Refining a nanobody against an integration host factor-like protein

The starting design is a nanobody that sits against a largely helical target, the integration host factor-like helix-two turn-helix domain-containing protein from Zhihengliuella. Structures and outcomes alike come from a prediction model rather than from measurement, so real binding may differ.

Target sequence: MVLKSLSDEDRAQARAKALRSRTRRAEIKESFRTGNISIGEVLDLAATDEAVGRLRVADLLEAVPGVGHVRAAALMERLGISANRRVRGLGRKQQAALKDHFS

Starting nanobody: DVQLQASGGGSVQAGGSLRLSCVASQNISGINVLGWYRQVPGSQRERVALIVFDVTAYAGSVEGRFTISRDNAKNSIYLQMNNLKPEDSAVYYCRAKQGKSYWGQGTQVTVSS

A model of the two together, with the target as the first chain:
Amino acid sequence: MVLKSLSDEDRAQARAKALRSRTRRAEIKESFRTGNISIGEVLDLAATDEAVGRLRVADLLEAVPGVGHVRAAALMERLGISANRRVRGLGRKQQAALKDHFS
Amino acid sequence: DVQLQASGGGSVQAGGSLRLSCVASQNISGINVLGWYRQVPGSQRERVALIVFDVTAYAGSVEGRFTISRDNAKNSIYLQMNNLKPEDSAVYYCRAKQGKSYWGQGTQVTVSS
Repeated sequence: MVLKSLSDEDRAQARAKALRSRTRRAEIKESFRTGNISIGEVLDLAATDEAVGRLRVADLLEAVPGVGHVRAAALMERLGISANRRVRGLGRKQQAALKDHFS
Repeated sequence: DVQLQASGGGSVQAGGSLRLSCVASQNISGINVLGWYRQVPGSQRERVALIVFDVTAYAGSVEGRFTISRDNAKNSIYLQMNNLKPEDSAVYYCRAKQGKSYWGQGTQVTVSS
């Protein structure tokens, strides 16, 4: 029998996980912005980590110096990536196109 | 500047295991991007395993067989390599990135069938 209600410990764990997820996305985005990691490394991390996978593609692109909302949206349109797409939701062709763009 | 010393390579039969070590000259607790790469002569260096903060990722060809880890107290990065295959034969390089990339000198892994 699995308990239906959450314990206080379960609720605290959920909040801690949410904070870790937000912090992790910010850390990865900053690392990408500064060039510490490549687009290919972000994609690899997204394949194994749920928090990184939930990064919005638009937010990631807008982290690049000189790439604002307009340039990010234009790139996404050219590559057939919907405005609300998360990194985890990118297809193989879209991932390859992003890698080629940043290469 | 961070100096990295790689070791632990050697010759092993297919199916065997090796553990690579990479010791840093400085405290690595503040270095958030670490990795292991490998290179076969005539090919480009390829990423094998990556740590960014506390997130790890692996090349598909080694996933489930290789494990990257770090030990900040020992200023060390490790690659545990299990179920080795001849295709894993290469020079393995550790990497630490803190603005610039710093590379170990490489350690040879040779897996015979």

Residues are numbered sequentially along each chain, not by an antibody scheme. The binder's CDR2 covers much of the site: L50, V52 and V55 lie over a hydrophobic patch formed by target I28, I37 and L45, while D54 pairs with target R24. Binder R47 and R95 form salt bridges with target E41, and binder Y37 hydrogen-bonds to it. Binder V33 and K97 meet the target loop running from G35 to I37.

Each step makes one or more replacements in the binder and is compared with the reference, the best design up to that point.

Variant F53->Y, in CDR2, is predicted to be affinity-enhancing. Both rings rest against target E27. The added hydroxyl may suit this charged surroundings better, although no new hydrogen bond appears. This variant becomes the reference.

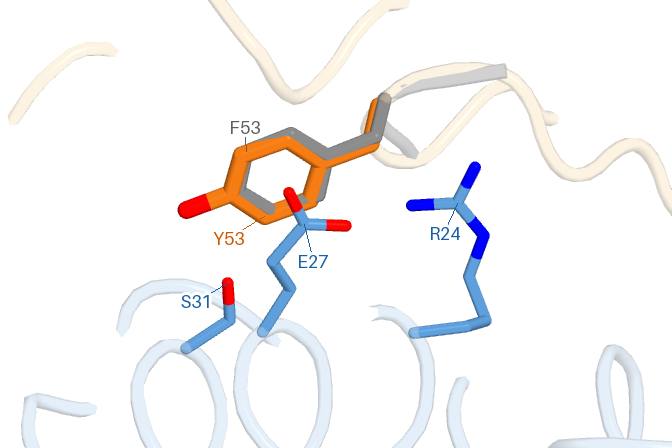
F53->Y beside target R24, E27 and S31, with the old side chain in gray, the new one in orange and target residues in blue. Only one of the repeated predictions is pictured each time, with dashes for its possible hydrogen bonds; the discussion ignores those that don't recur across predictions.

Note on A57->T: predicted binding goes down. Threonine keeps this CDR2 position's contact with target D44 and L45 and adds a hydrogen bond to the D44 backbone. The contacts do not explain the loss, a reminder that an extra hydrogen bond guarantees nothing. A57 stays.

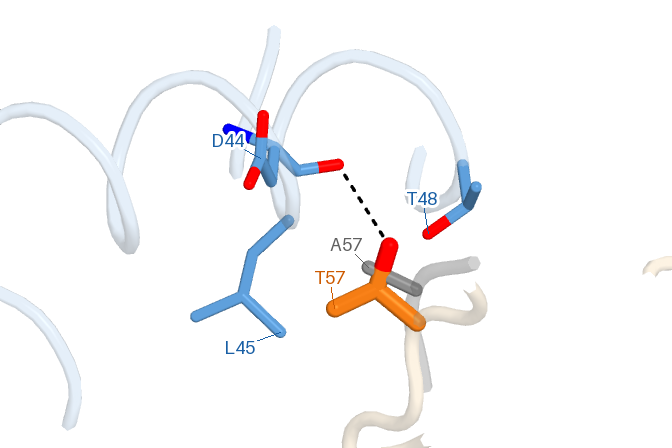
A57->T with target D44, L45 and T48.

Should the binder carry L50->I + Y53->F, its affinity is expected to fall sharply. I50 still touches target E41 and L45, and F53 still touches E27. The pair undoes the first step's gain and also moves a branch closer to the backbone at position 50, which may fit less well. Neither replacement is kept.

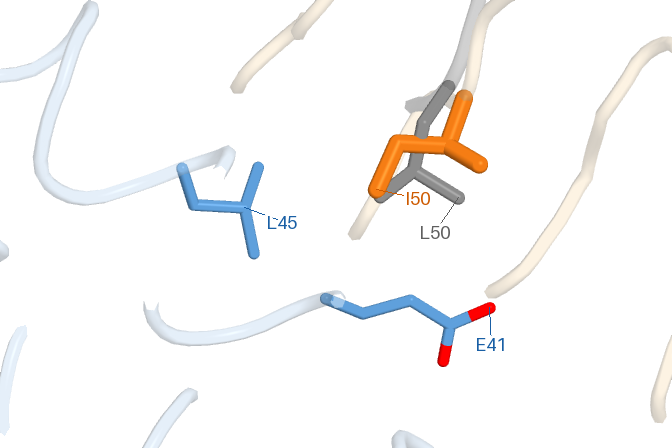
L50->I with target E41 and L45.

Variant Q98->I, in CDR3, is modelled as affinity-lowering. Glutamine grazes target N36, whereas isoleucine makes no lasting contact. A greasy side chain probably has little to gain at this polar edge, and the reference keeps Q98.

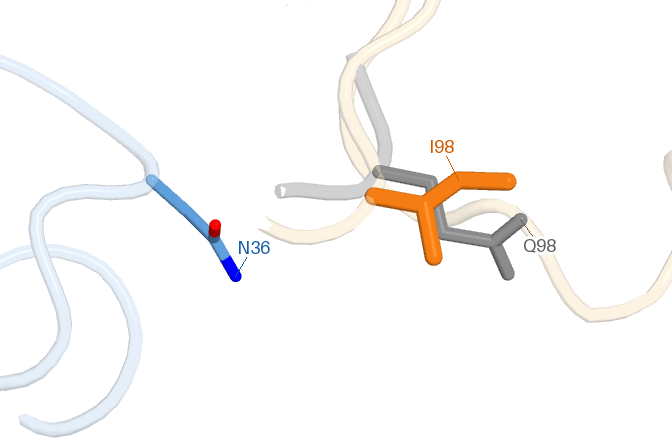
Q98->I near target N36.

Note on L50->I + G99->I: computed binding drops steeply. I50 again retains leucine's neighbours, while position 99 in CDR3 loses its faint touch on target N36. Giving up glycine may restrict the loop, but I50 is common to this pair and the earlier one, so either replacement could be responsible. Both are dropped.

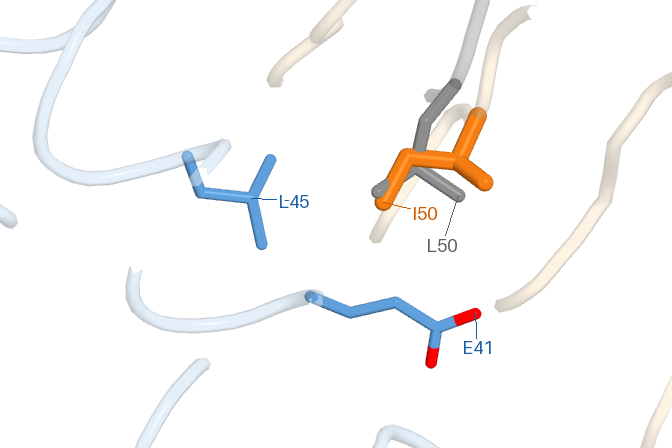
L50->I with target E41 and L45.

With L50->S, affinity is expected to fall a long way. Leucine lies against target E41 and L45, but with serine the model cannot place the binder reliably. A small polar side chain presumably leaves a gap in the packing. L50 is retained.

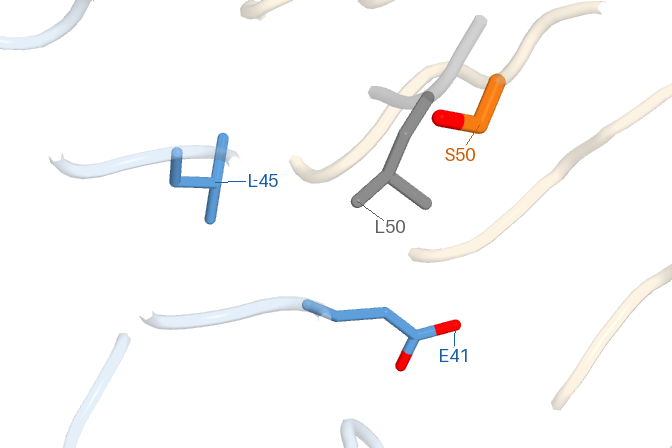
L50->S with target E41 and L45.

Variant V33->I + Y53->I is predicted to be strongly affinity-lowering. In the reference, V33 of CDR1 touches target I37 and Y53 covers target E27; the variant has no dependable binding position. Crowding at 33 and loss of the ring at 53 are both plausible causes, and the pair is discarded.

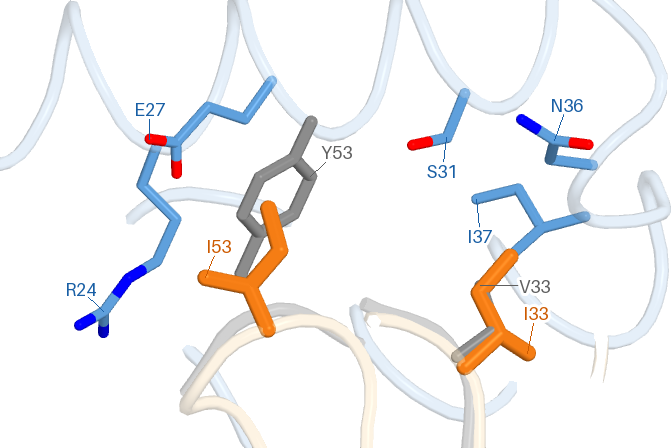
V33->I + Y53->I among target R24, E27, S31, N36 and I37.

Note on V33->Q: predicted binding goes far down. The nonpolar contact with target I37 gives way to an uncertain placement of the whole binder. Glutamine is longer and more polar than valine, which suggests that this spot prefers something compact and hydrophobic. V33 stays.

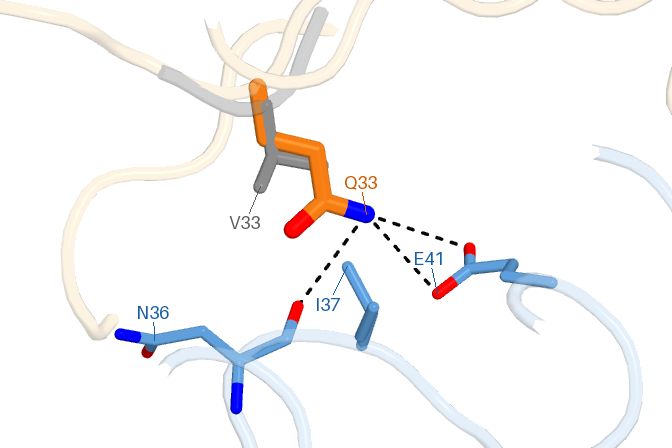
V33->Q with target N36, I37 and E41.

Should the binder carry Y53->H, its modelled affinity holds about steady. Histidine leans on target E27 as tyrosine does, so another flat ring with a polar group seems able to do the same job. Without a clear gain, the reference keeps Y53.

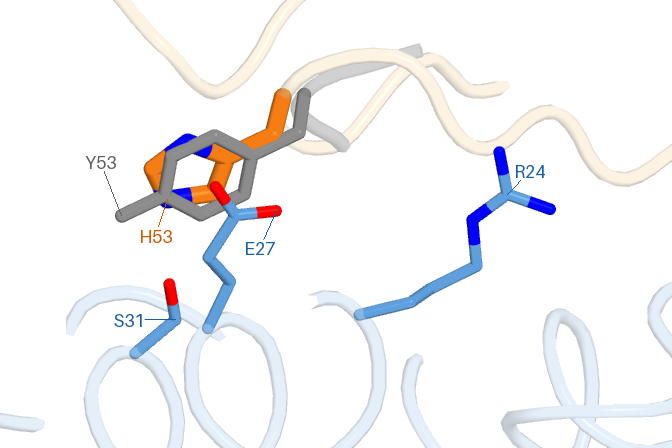
Y53->H beside target R24, E27 and S31.

Variant V52->T + Y53->F is computed to be severely affinity-lowering, and its position on the target becomes uncertain. Binder V52 nestles among target I28, I37 and L45, and threonine, though similar in shape, would bring a hydroxyl into that oily patch. This is the likelier cause, since F53 docks in the starting design, but V52->T is not tested alone. Neither is carried forward.

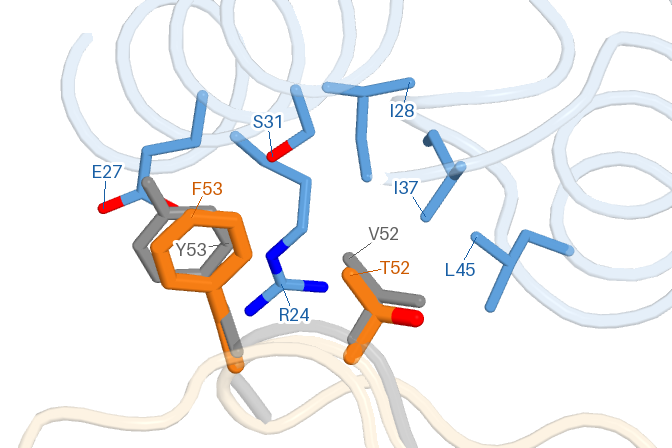
V52->T + Y53->F with target R24, E27, I28, S31, I37 and L45.

Note on R95->G: predicted binding stays roughly where it is. This CDR3 arginine forms a salt bridge with target E41, and glycine makes no stable contact in its place. The bridge appears dispensable, perhaps because binder R47 also pairs with E41. The reference is unchanged.

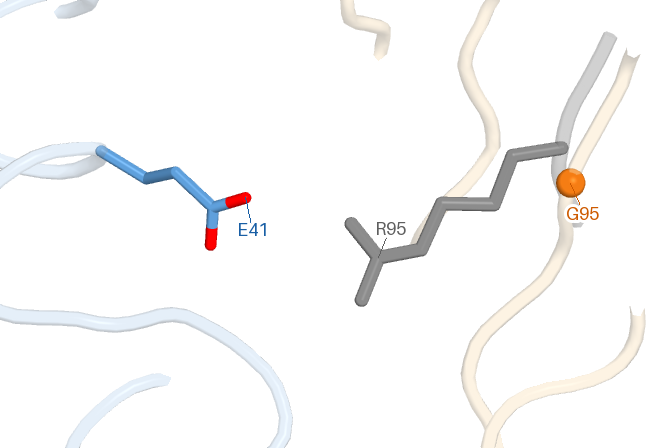
R95->G near target E41.

With V55->D, affinity is expected to plunge. In CDR2, valine fits among the target's R24, L45, D49 and V52, and with aspartate no convincing complex emerges. Burying a negative charge beside hydrophobic residues and the acidic D49 would be costly, even with R24 nearby. V55 is kept.

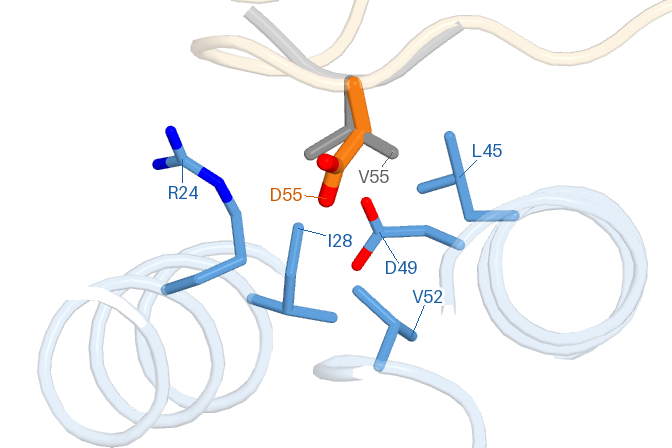
V55->D, overlaid on the earlier design's pose, with target R24, I28, L45, D49 and V52.

Variant D54->E + Q98->D is predicted to be affinity-enhancing. In this model, E54 does not maintain the salt bridge that D54 makes with target R24, and D98 brushes target N36 as lightly as glutamine does. These contacts do not account for the gain, and neither replacement can be credited alone. Both enter the reference.

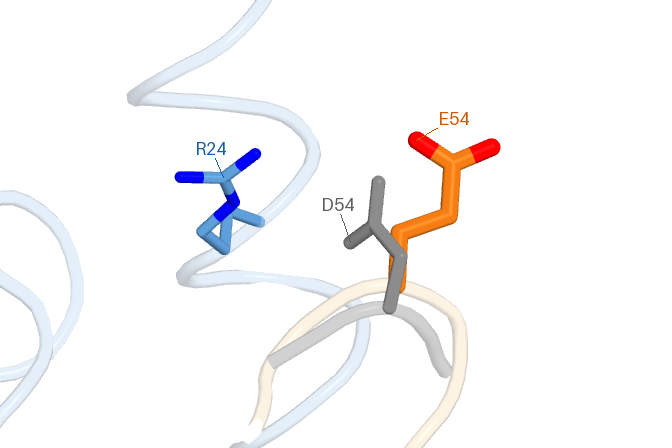
D54->E near target R24.

Note on I28->L + A57->T: computed binding goes up. Binder position 28, in CDR1, has no sustained target contact with either side chain. T57 again hydrogen-bonds to the backbone of target D44 while touching D44 and L45, and the bridge from binder R95 to target E41 disappears. A57->T alone was unfavorable earlier, so its effect may depend on L28 or on the replacements adopted since, or L28 may supply the gain indirectly. The pair joins the reference.

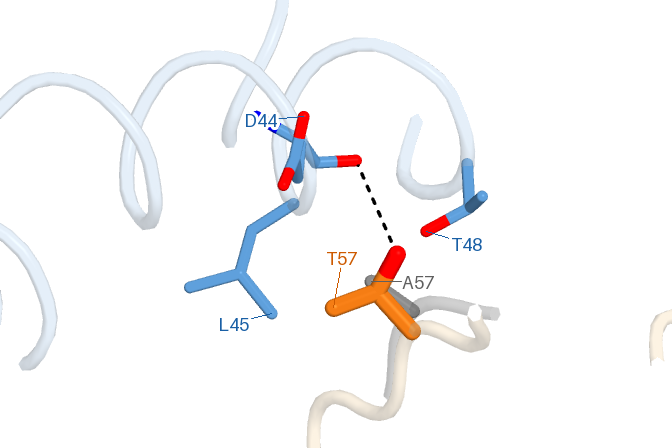
A57->T with target D44, L45 and T48.

Should the binder carry D98->M, its affinity is expected to fall steeply. Both side chains only skim target N36, so the contacts say little about why. Together with the earlier isoleucine, the result suggests that this position prefers a polar residue to a hydrophobic one. D98 remains.

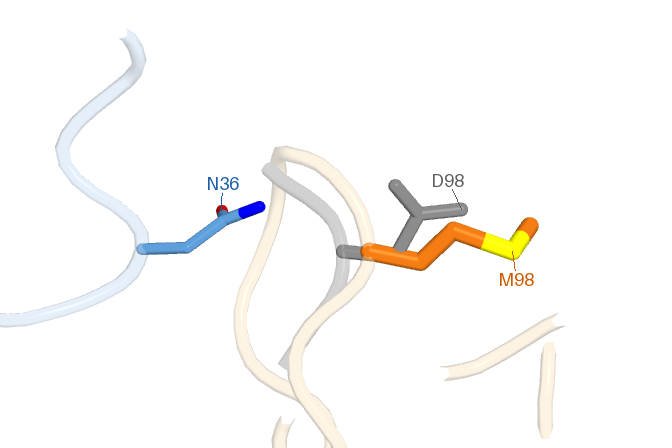
D98->M near target N36.

Variant Y53->K is modelled as strongly affinity-lowering. Lysine might seem a natural partner for target E27, yet trading away the ring that rests there leaves the binder without a reliable placement. A flat surface apparently matters more here than an opposite charge, and Y53 stays.

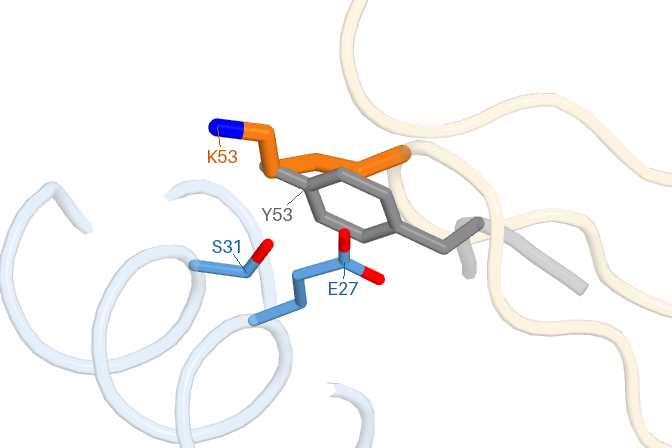
Y53->K beside target E27 and S31.

Note on Y53->N + T57->D: predicted binding goes far down, and the model no longer settles on a complex. Asparagine removes the ring from target E27, while aspartate puts a negative charge where threonine meets the acidic target D44. Either could do the damage, and neither is kept.

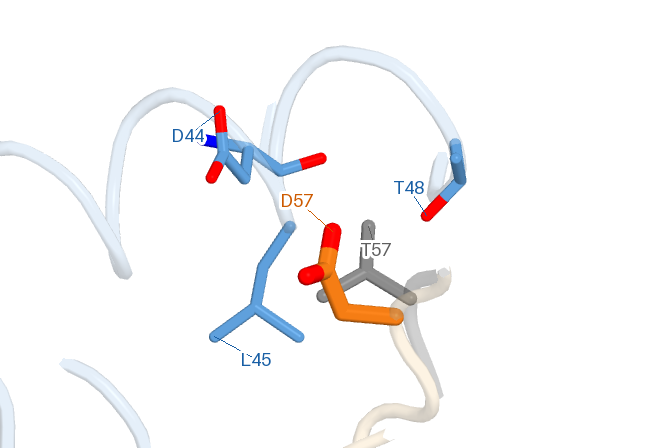
T57->D, overlaid on the earlier design's pose, with target D44, L45 and T48.

The best design overall therefore carries I28->L + F53->Y + D54->E + A57->T + Q98->D. It is predicted to bind far better than the start, with a confidently modelled interface. In this final model, binder E54 does form a salt bridge with target R24, and the backbone of binder G99 hydrogen-bonds to target N36.

Final nanobody: DVQLQASGGGSVQAGGSLRLSCVASQNLSGINVLGWYRQVPGSQRERVALIVYEVTTYAGSVEGRFTISRDNAKNSIYLQMNNLKPEDSAVYYCRAKDGKSYWGQGTQVTVSS

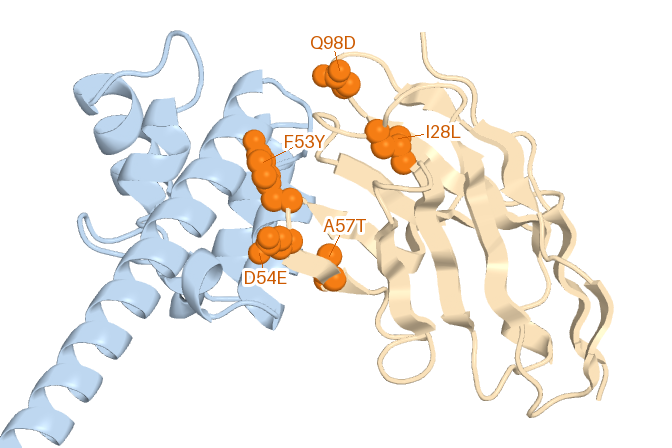
The whole final complex, with the target in pale blue, the binder in pale orange and side chains that differ from the start as orange spheres.

For this target, the predictions favor a closely fitted hydrophobic centre, carried mainly by CDR2. That means valines at binder positions 52 and 55 over the patch around target L45, leucine at 50 against target E41, and a compact valine at 33 against target I37. Position 53 wants a ring on target E27, preferably a polar one such as tyrosine or histidine.

Around that centre, the favored design pairs binder R47 with target E41 and D44, and an acidic residue at 54 with target R24. Binder T56, T57, K97 and G99 add hydrogen bonds involving backbone atoms, though these positions are either untested or show no benefit in isolation. The salt bridge from binder R95 appears optional.

The predictions argue against polar or charged side chains at binder positions 33, 50 and 55, and probably 52, against losing the ring at 53, and against hydrophobic residues at 98. Even conservative replacements in the centre call for caution, since every pair containing one fares much worse in the models.